# Tuning a minibinder against a DUF3168 protein

The target is a protein containing DUF3168, a domain of unknown function. The binding site spans several strands and their neighboring loops, with an exposed tryptophan among acidic side chains. Structures and binding outcomes here all come from computer prediction, and none was measured in the lab.

Target sequence: MADGPATLLQAALIAALRADPEVAALATGGVYDEPQEHVAFPYVHLGRLDGAALRIGCHTDDDIAFSFECQSQTAAGREQVVALAHAVRVALDGVEVALPGLTLDWCDYLTTVVSRSRDGEIYTAVVAFEASLGVAA

Starting minibinder, 89 residues: SWTLIAKKKVKDLTIEVSSKGDELRFQLFDKNGKLLKIKKVLKSDFDPKMARRIAYALKRAMKPYAGIKVKKLIFKFDKKSNSMNIYVN

Predicted structure:
Amino acid sequence: MADGPATLLQAALIAALRADPEVAALATGGVYDEPQEHVAFPYVHLGRLDGAALRIGCHTDDDIAFSFECQSQTAAGREQVVALAHAVRVALDGVEVALPGLTLDWCDYLTTVVSRSRDGEIYTAVVAFEASLGVAA
Amino acid sequence: SWTLIAKKKVKDLTIEVSSKGDELRFQLFDKNGKLLKIKKVLKSDFDPKMARRIAYALKRAMKPYAGIKVKKLIFKFDKKSNSMNIYVN
């Protein structure tokens, strides 16, 4: 499978979260692009990373929007997902990741939105970022 | 075509800023004219936050070059005059 820029960025961001001590300590269920059916709470997974909108052209607009979603059980309290979301924010805001042939030129935290599932059993915190990719020199 | 509106030499490296219509283009060149980094932005999106982002990208691209330690890189764009000032310290 050929790895496009979006796939490379996704892998690097997930690896950065897995390597972060606070995220690793809080997300005992792990960090995923697509979680499996029986993943343990709390966990983090990739939310938005629009591959169709991701343009990596040398010398063109390359703005990217992405998010990670933190999932926790409401029985553990709201503070659990809030703490995990903060750890994700700290891990990725301004992050510098190594990419083959590309650089993550900047990466800025935008927002966190916490919501509760309709059945009341899950908290979700969506942590959103804005970033830019460029061709490595 | 792109019009050069600012140029700054930092030791062996050259920063060029050009304008075309409503776009700004930031380029970093090595001593041989090789393009090391390019960023493009709409003039309408070029606020102090975006200026800091572009400066950050260029400073990181300069790091591998021996003896170059740029503490401050500041871009100030005047939309009215279509002019750019580049400050390096």

The binder initially met the target with its fourth strand and first helix. From the strand, K37 and K39 formed salt bridges with target D105. From the helix, M50, R53 and Y56 rested against target W106, while R60 reached target E96 and nearby backbone. Each step made one substitution in the best design so far.

## Step 1: K40E

Binder K40, on the fourth strand, only grazed target H59 and T60. The K40E variant's affinity was estimated to be lower than the starting design's.

The glutamate lay against H59, but binder M50 lost touch with W106, and K39 and R60 lost hydrogen bonds to the target backbone. A negative charge may be unwelcome beside this loop, which carries target D61 and D63.

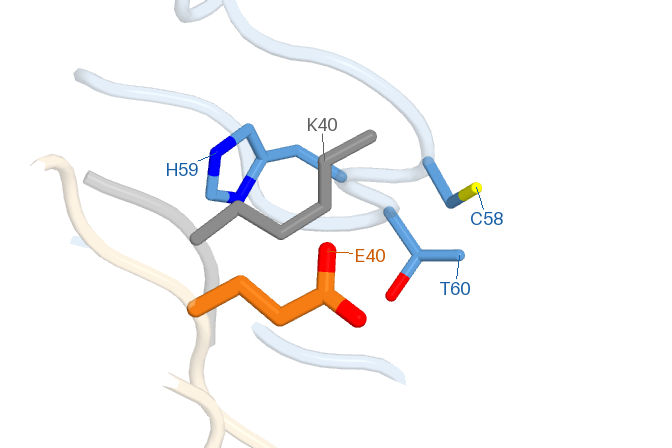
K40E beside target C58, H59 and T60, with the old side chain in gray, the new one in orange and target residues in blue. Each close-up shows one of several predicted models, with close polar atoms joined by dashes; the text counts only contacts that most of the models share.

## Step 2: A57K

A57, on the binder helix, sat against target D105. With A57K, the binder was predicted to bind far worse.

The model could no longer place it reliably. Lysine beside aspartate sounds attractive, but a spot that fits a methyl group probably lacks room for a long side chain.

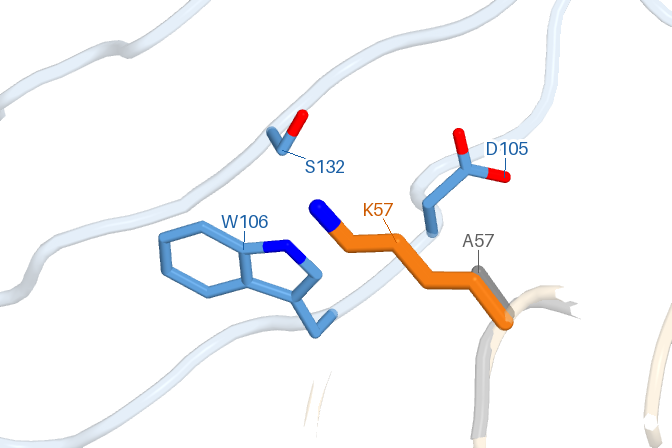
A57K laid onto the earlier design's pose, with target D105, W106 and S132.

## Step 3: R53K

Binder R53 leaned on target W106 and formed salt bridges with D108 and E130. In the predictions, R53K performed worse than the best design so far.

Lysine kept W106 and D108 but lost E130. Binder K39 and I54 gained contacts, while Y56 left W106 and R60 left E96. Arginine's broad guanidinium group likely spans both acids in a way that lysine's amine cannot.

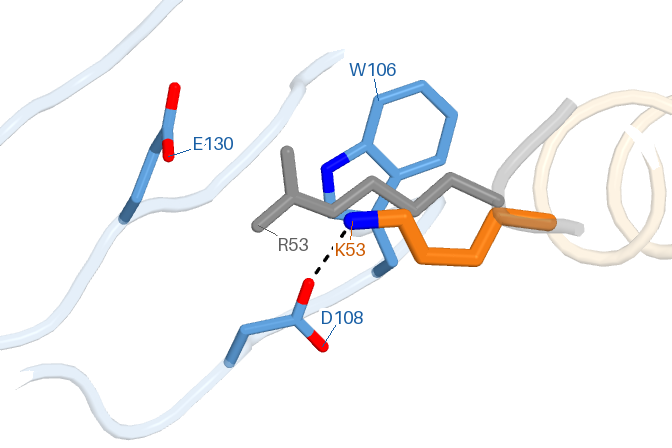
R53K with target W106, D108 and E130.

## Step 4: I38M

I38, on the binder's fourth strand, had no consistent contact with the target. Following I38M, modelled binding was about as strong as before.

Methionine found no steady partner either, which probably explains the indifference. The starting design stayed in place.

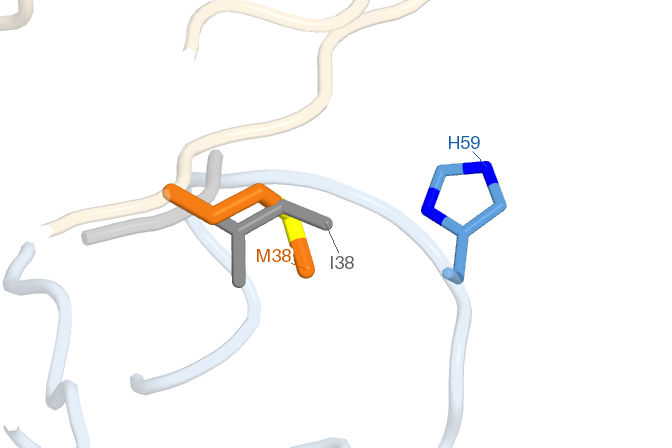
I38M with target H59.

## Step 5: K49Y

K49, on the binder helix, just brushed target D108. The K49Y variant's estimated affinity was much lower than that of the best design so far.

No dependable binding pose emerged. Losing a positive charge near D108 or adding a bulky ring could be responsible, but such a faint original contact does not explain so large a drop.

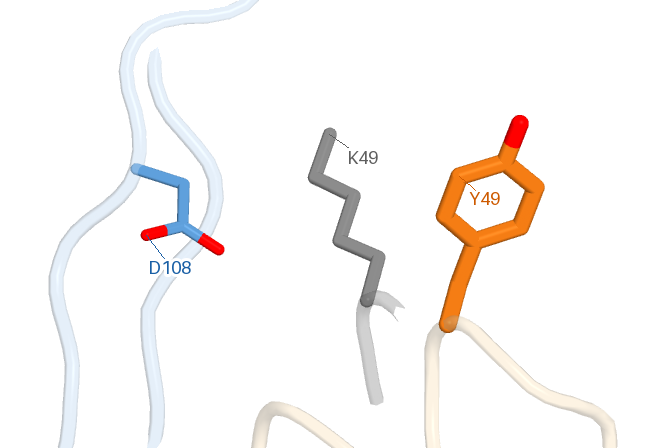
K49Y with target D108.

## Step 6: Y56L

Y56, on the binder helix, hydrogen-bonded to target E96 and touched W106. With Y56L, the binder was expected to bind better, and this became the best design so far.

Leucine kept the W106 contact, and its neighbors rearranged. Binder R60 traded its E96 salt bridge and its bond to the D105 backbone for hydrogen bonds to the backbone of target G94 and V95. Binder K63 now paired with E96. Removing the ring may have given these long side chains room to settle.

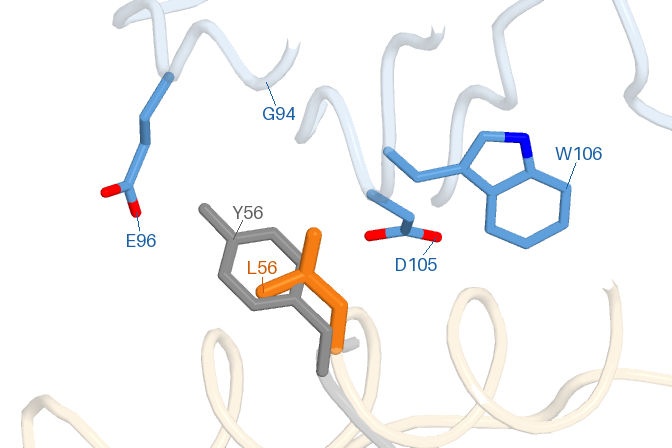
Y56L with target G94, E96, D105 and W106.

## Step 7: R53M

In the Y56L design, binder R53 still linked target W106, D108 and E130. The R53M variant performed far worse in the model.

The complex had no trustworthy arrangement. Methionine can cover a tryptophan but cannot form salt bridges, suggesting that hydrophobic contact alone is insufficient here.

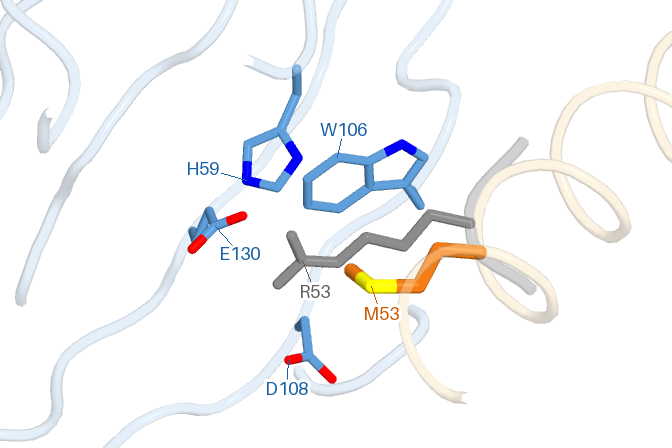
R53M with target H59, W106, D108 and E130.

## Step 8: A57S

Binder A57 remained nestled against target D105. Following A57S, predicted binding was about unchanged, and alanine was retained.

Serine made the same contact. Set beside the lysine result, this suggests that the position needs a small side chain but can accept a hydroxyl.

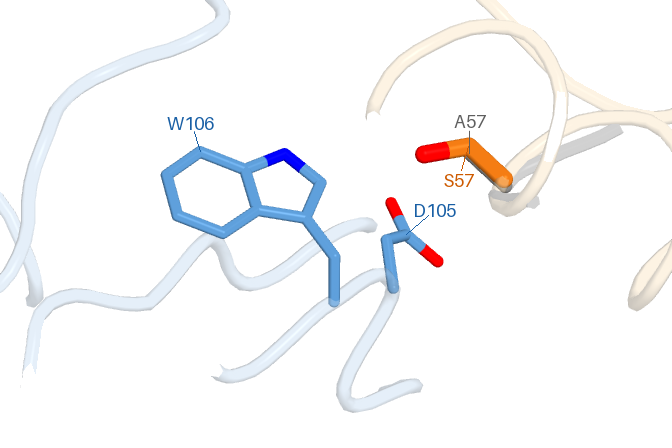
A57S with target D105 and W106.

## Step 9: R60N

Binder R60 lay along target E96 and hydrogen-bonded to the backbone of G94, V95 and L104. The R60N variant's affinity was estimated to be far below that of the best design so far.

Asparagine made no lasting contact, and the binder shifted, separating its L56 from W106 and its K63 from E96. The shorter side chain probably could not reach the backbone that had anchored this part of the helix.

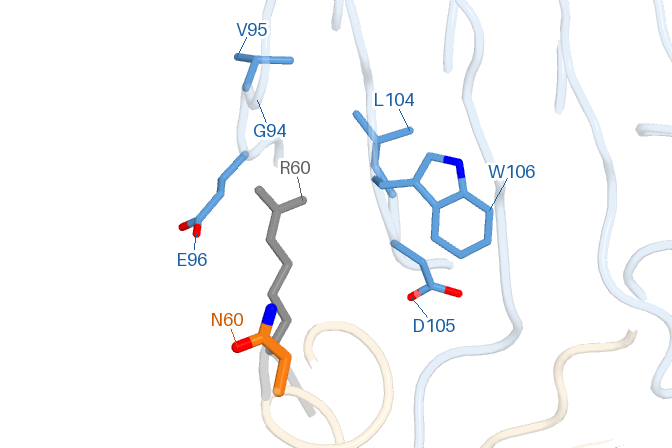
R60N with target G94, V95, E96, L104, D105 and W106.

## Step 10: R60K

R60K replaced the same backbone-binding arginine while keeping its charge. The binder was predicted to bind worse.

Lysine hydrogen-bonded only to the backbone of target D105, and the contacts of binder L56 and K63 disappeared again. Length and charge seem to help, since asparagine fared worse, but arginine can donate hydrogen bonds across a wider span.

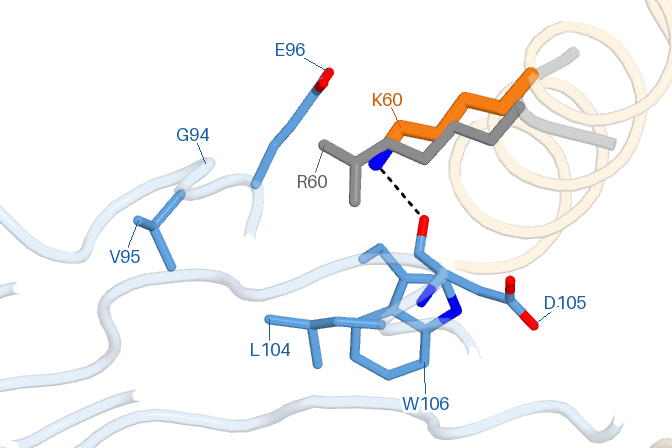
R60K with target G94, V95, E96, L104, D105 and W106.

## Step 11: R53N

R53N put a short, neutral amide where the binder's arginine met target W106, D108 and E130. In the predictions, it performed much worse than the best design so far.

The binder's placement became uncertain. Both neutral replacements had now cost more than lysine, pointing to positive charge as the main requirement at position 53.

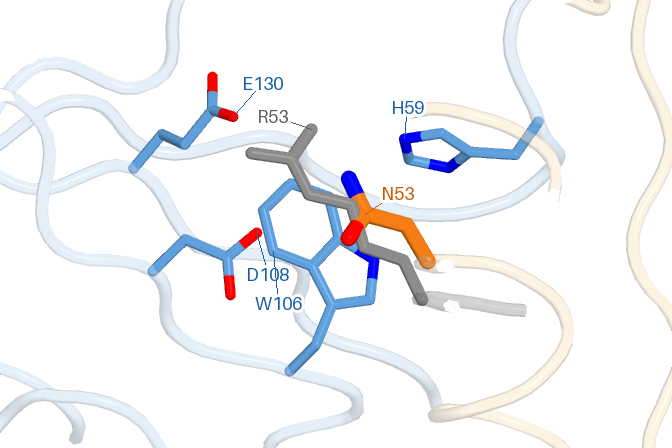
R53N with target H59, W106, D108 and E130.

## Step 12: K63Q

K63, on the binder helix, formed a salt bridge with target E96. Following K63Q, computed binding was weaker.

Glutamine did not hold onto the target. Binder R60 resumed its salt bridge with E96, but this apparently did not make up for the missing lysine.

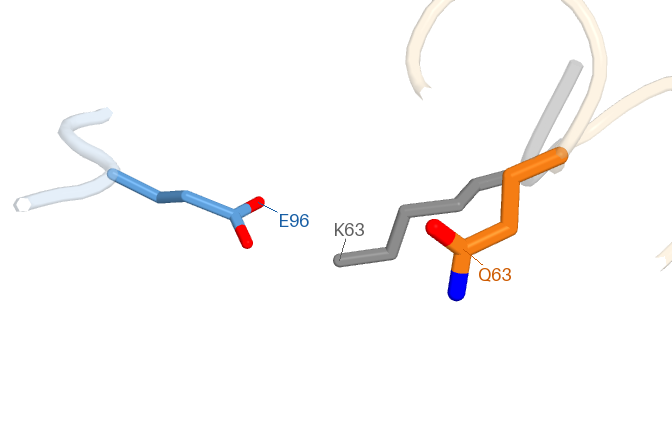
K63Q with target E96.

## Step 13: L42Y

L42, on the binder's fourth strand, had no regular partner on the target. The L42Y variant's affinity was estimated to be higher, so it was carried forward along with Y56L.

Tyrosine settled against target H59 and D61. Its longer, flat side chain likely extended the interface onto a polar loop that leucine had not engaged.

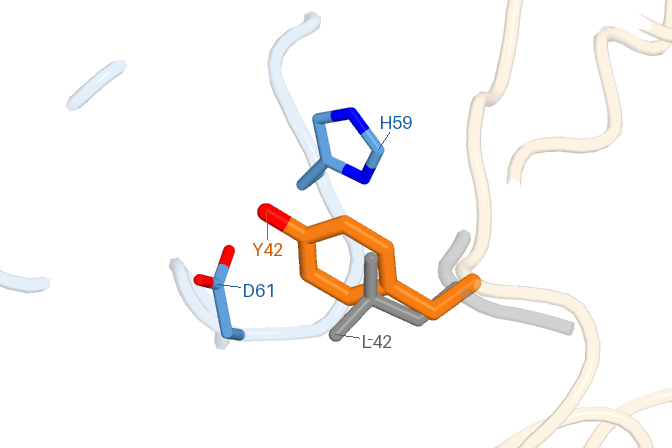
L42Y with target H59 and D61.

## Step 14: K40E

In this new background, binder K40 rested on target H59 and shared a backbone-to-backbone hydrogen bond with T60. With K40E, the binder was predicted to bind worse.

Glutamate touched and hydrogen-bonded to H59, while the backbone pairing moved to target C58. These contacts do not clearly explain the loss, though charge repulsion near the acidic loop would fit both tests of this substitution.

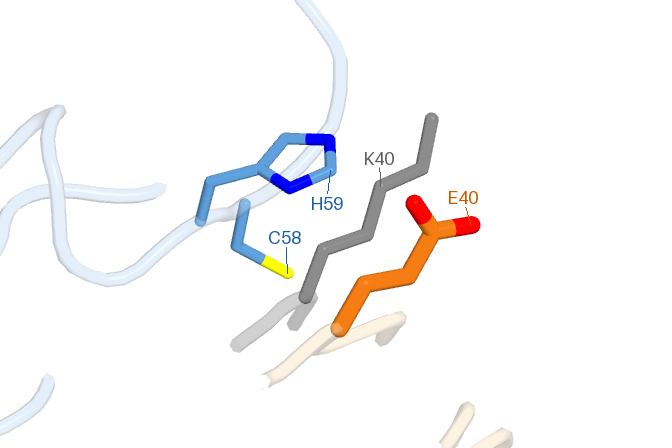
K40E with target C58 and H59.

## Step 15: K63F

Binder K63 was still paired with target E96. The K63F variant performed far worse in the model than the best design so far.

Phenylalanine found no stable contact, and binder R60 again took over the salt bridge. As with glutamine, the lost charge probably mattered, although the contacts do not show why the ring cost more.

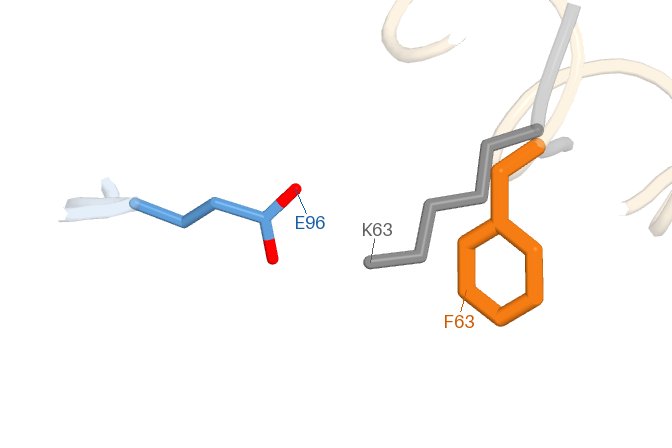
K63F with target E96.

## Step 16: L56E

Binder L56 sat against target W106. Following L56E, the binder was predicted to bind more strongly, and the substitution was kept.

Glutamate preserved the W106 contact despite lying near the like-charged target E96. Binder A57 gained a backbone-to-backbone hydrogen bond with D105, and R60 also came against that residue. Both leucine and glutamate are smaller than the original tyrosine, so a closer fit of the helix may have outweighed the repulsion.

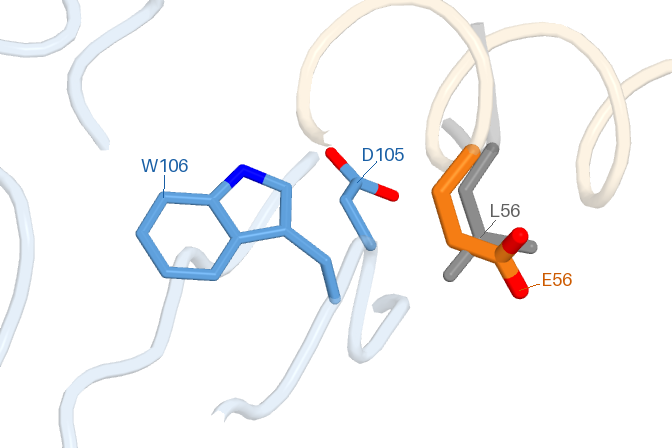
L56E with target D105 and W106.

## The resulting design

The best design overall carried L42Y/Y56E, the latter reached by way of leucine. It was predicted to bind far better than the start, with a confidently modelled interface.

Final sequence: SWTLIAKKKVKDLTIEVSSKGDELRFQLFDKNGKLLKIKKVYKSDFDPKMARRIAEALKRAMKPYAGIKVKKLIFKFDKKSNSMNIYVN

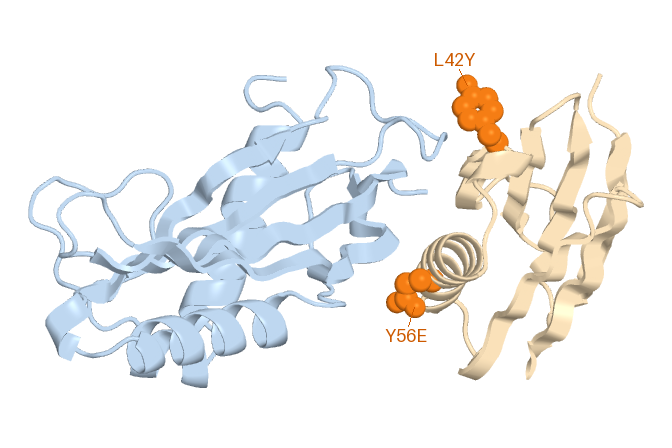
The final complex, with the target in pale blue, the binder in pale orange and side chains that differ from the start as orange spheres.

## What this target wants

The predictions favor a binder helix with well-placed positive charges: arginine at 53 to cover target W106 and bridge D108 and E130, arginine at 60 to grip the backbone of G94, V95 and L104, and lysine at 63 to pair with E96. Among these, position 57 should stay small, and position 56 did best with glutamate, followed by leucine.

On the binder strand, the predictions favor tyrosine at 42 against target H59 and D61, and lysine over glutamate at 40. Binder K37 and K39 also paired with target D105 in the final model, though neither was varied.

The modelled results argue against neutral residues at binder positions 53, 60 and 63, lysine at 57 and tyrosine at 49. Even lysine in place of R53 or R60 lowered predicted binding, suggesting that this target selects for the shape of a charged group as well as its sign.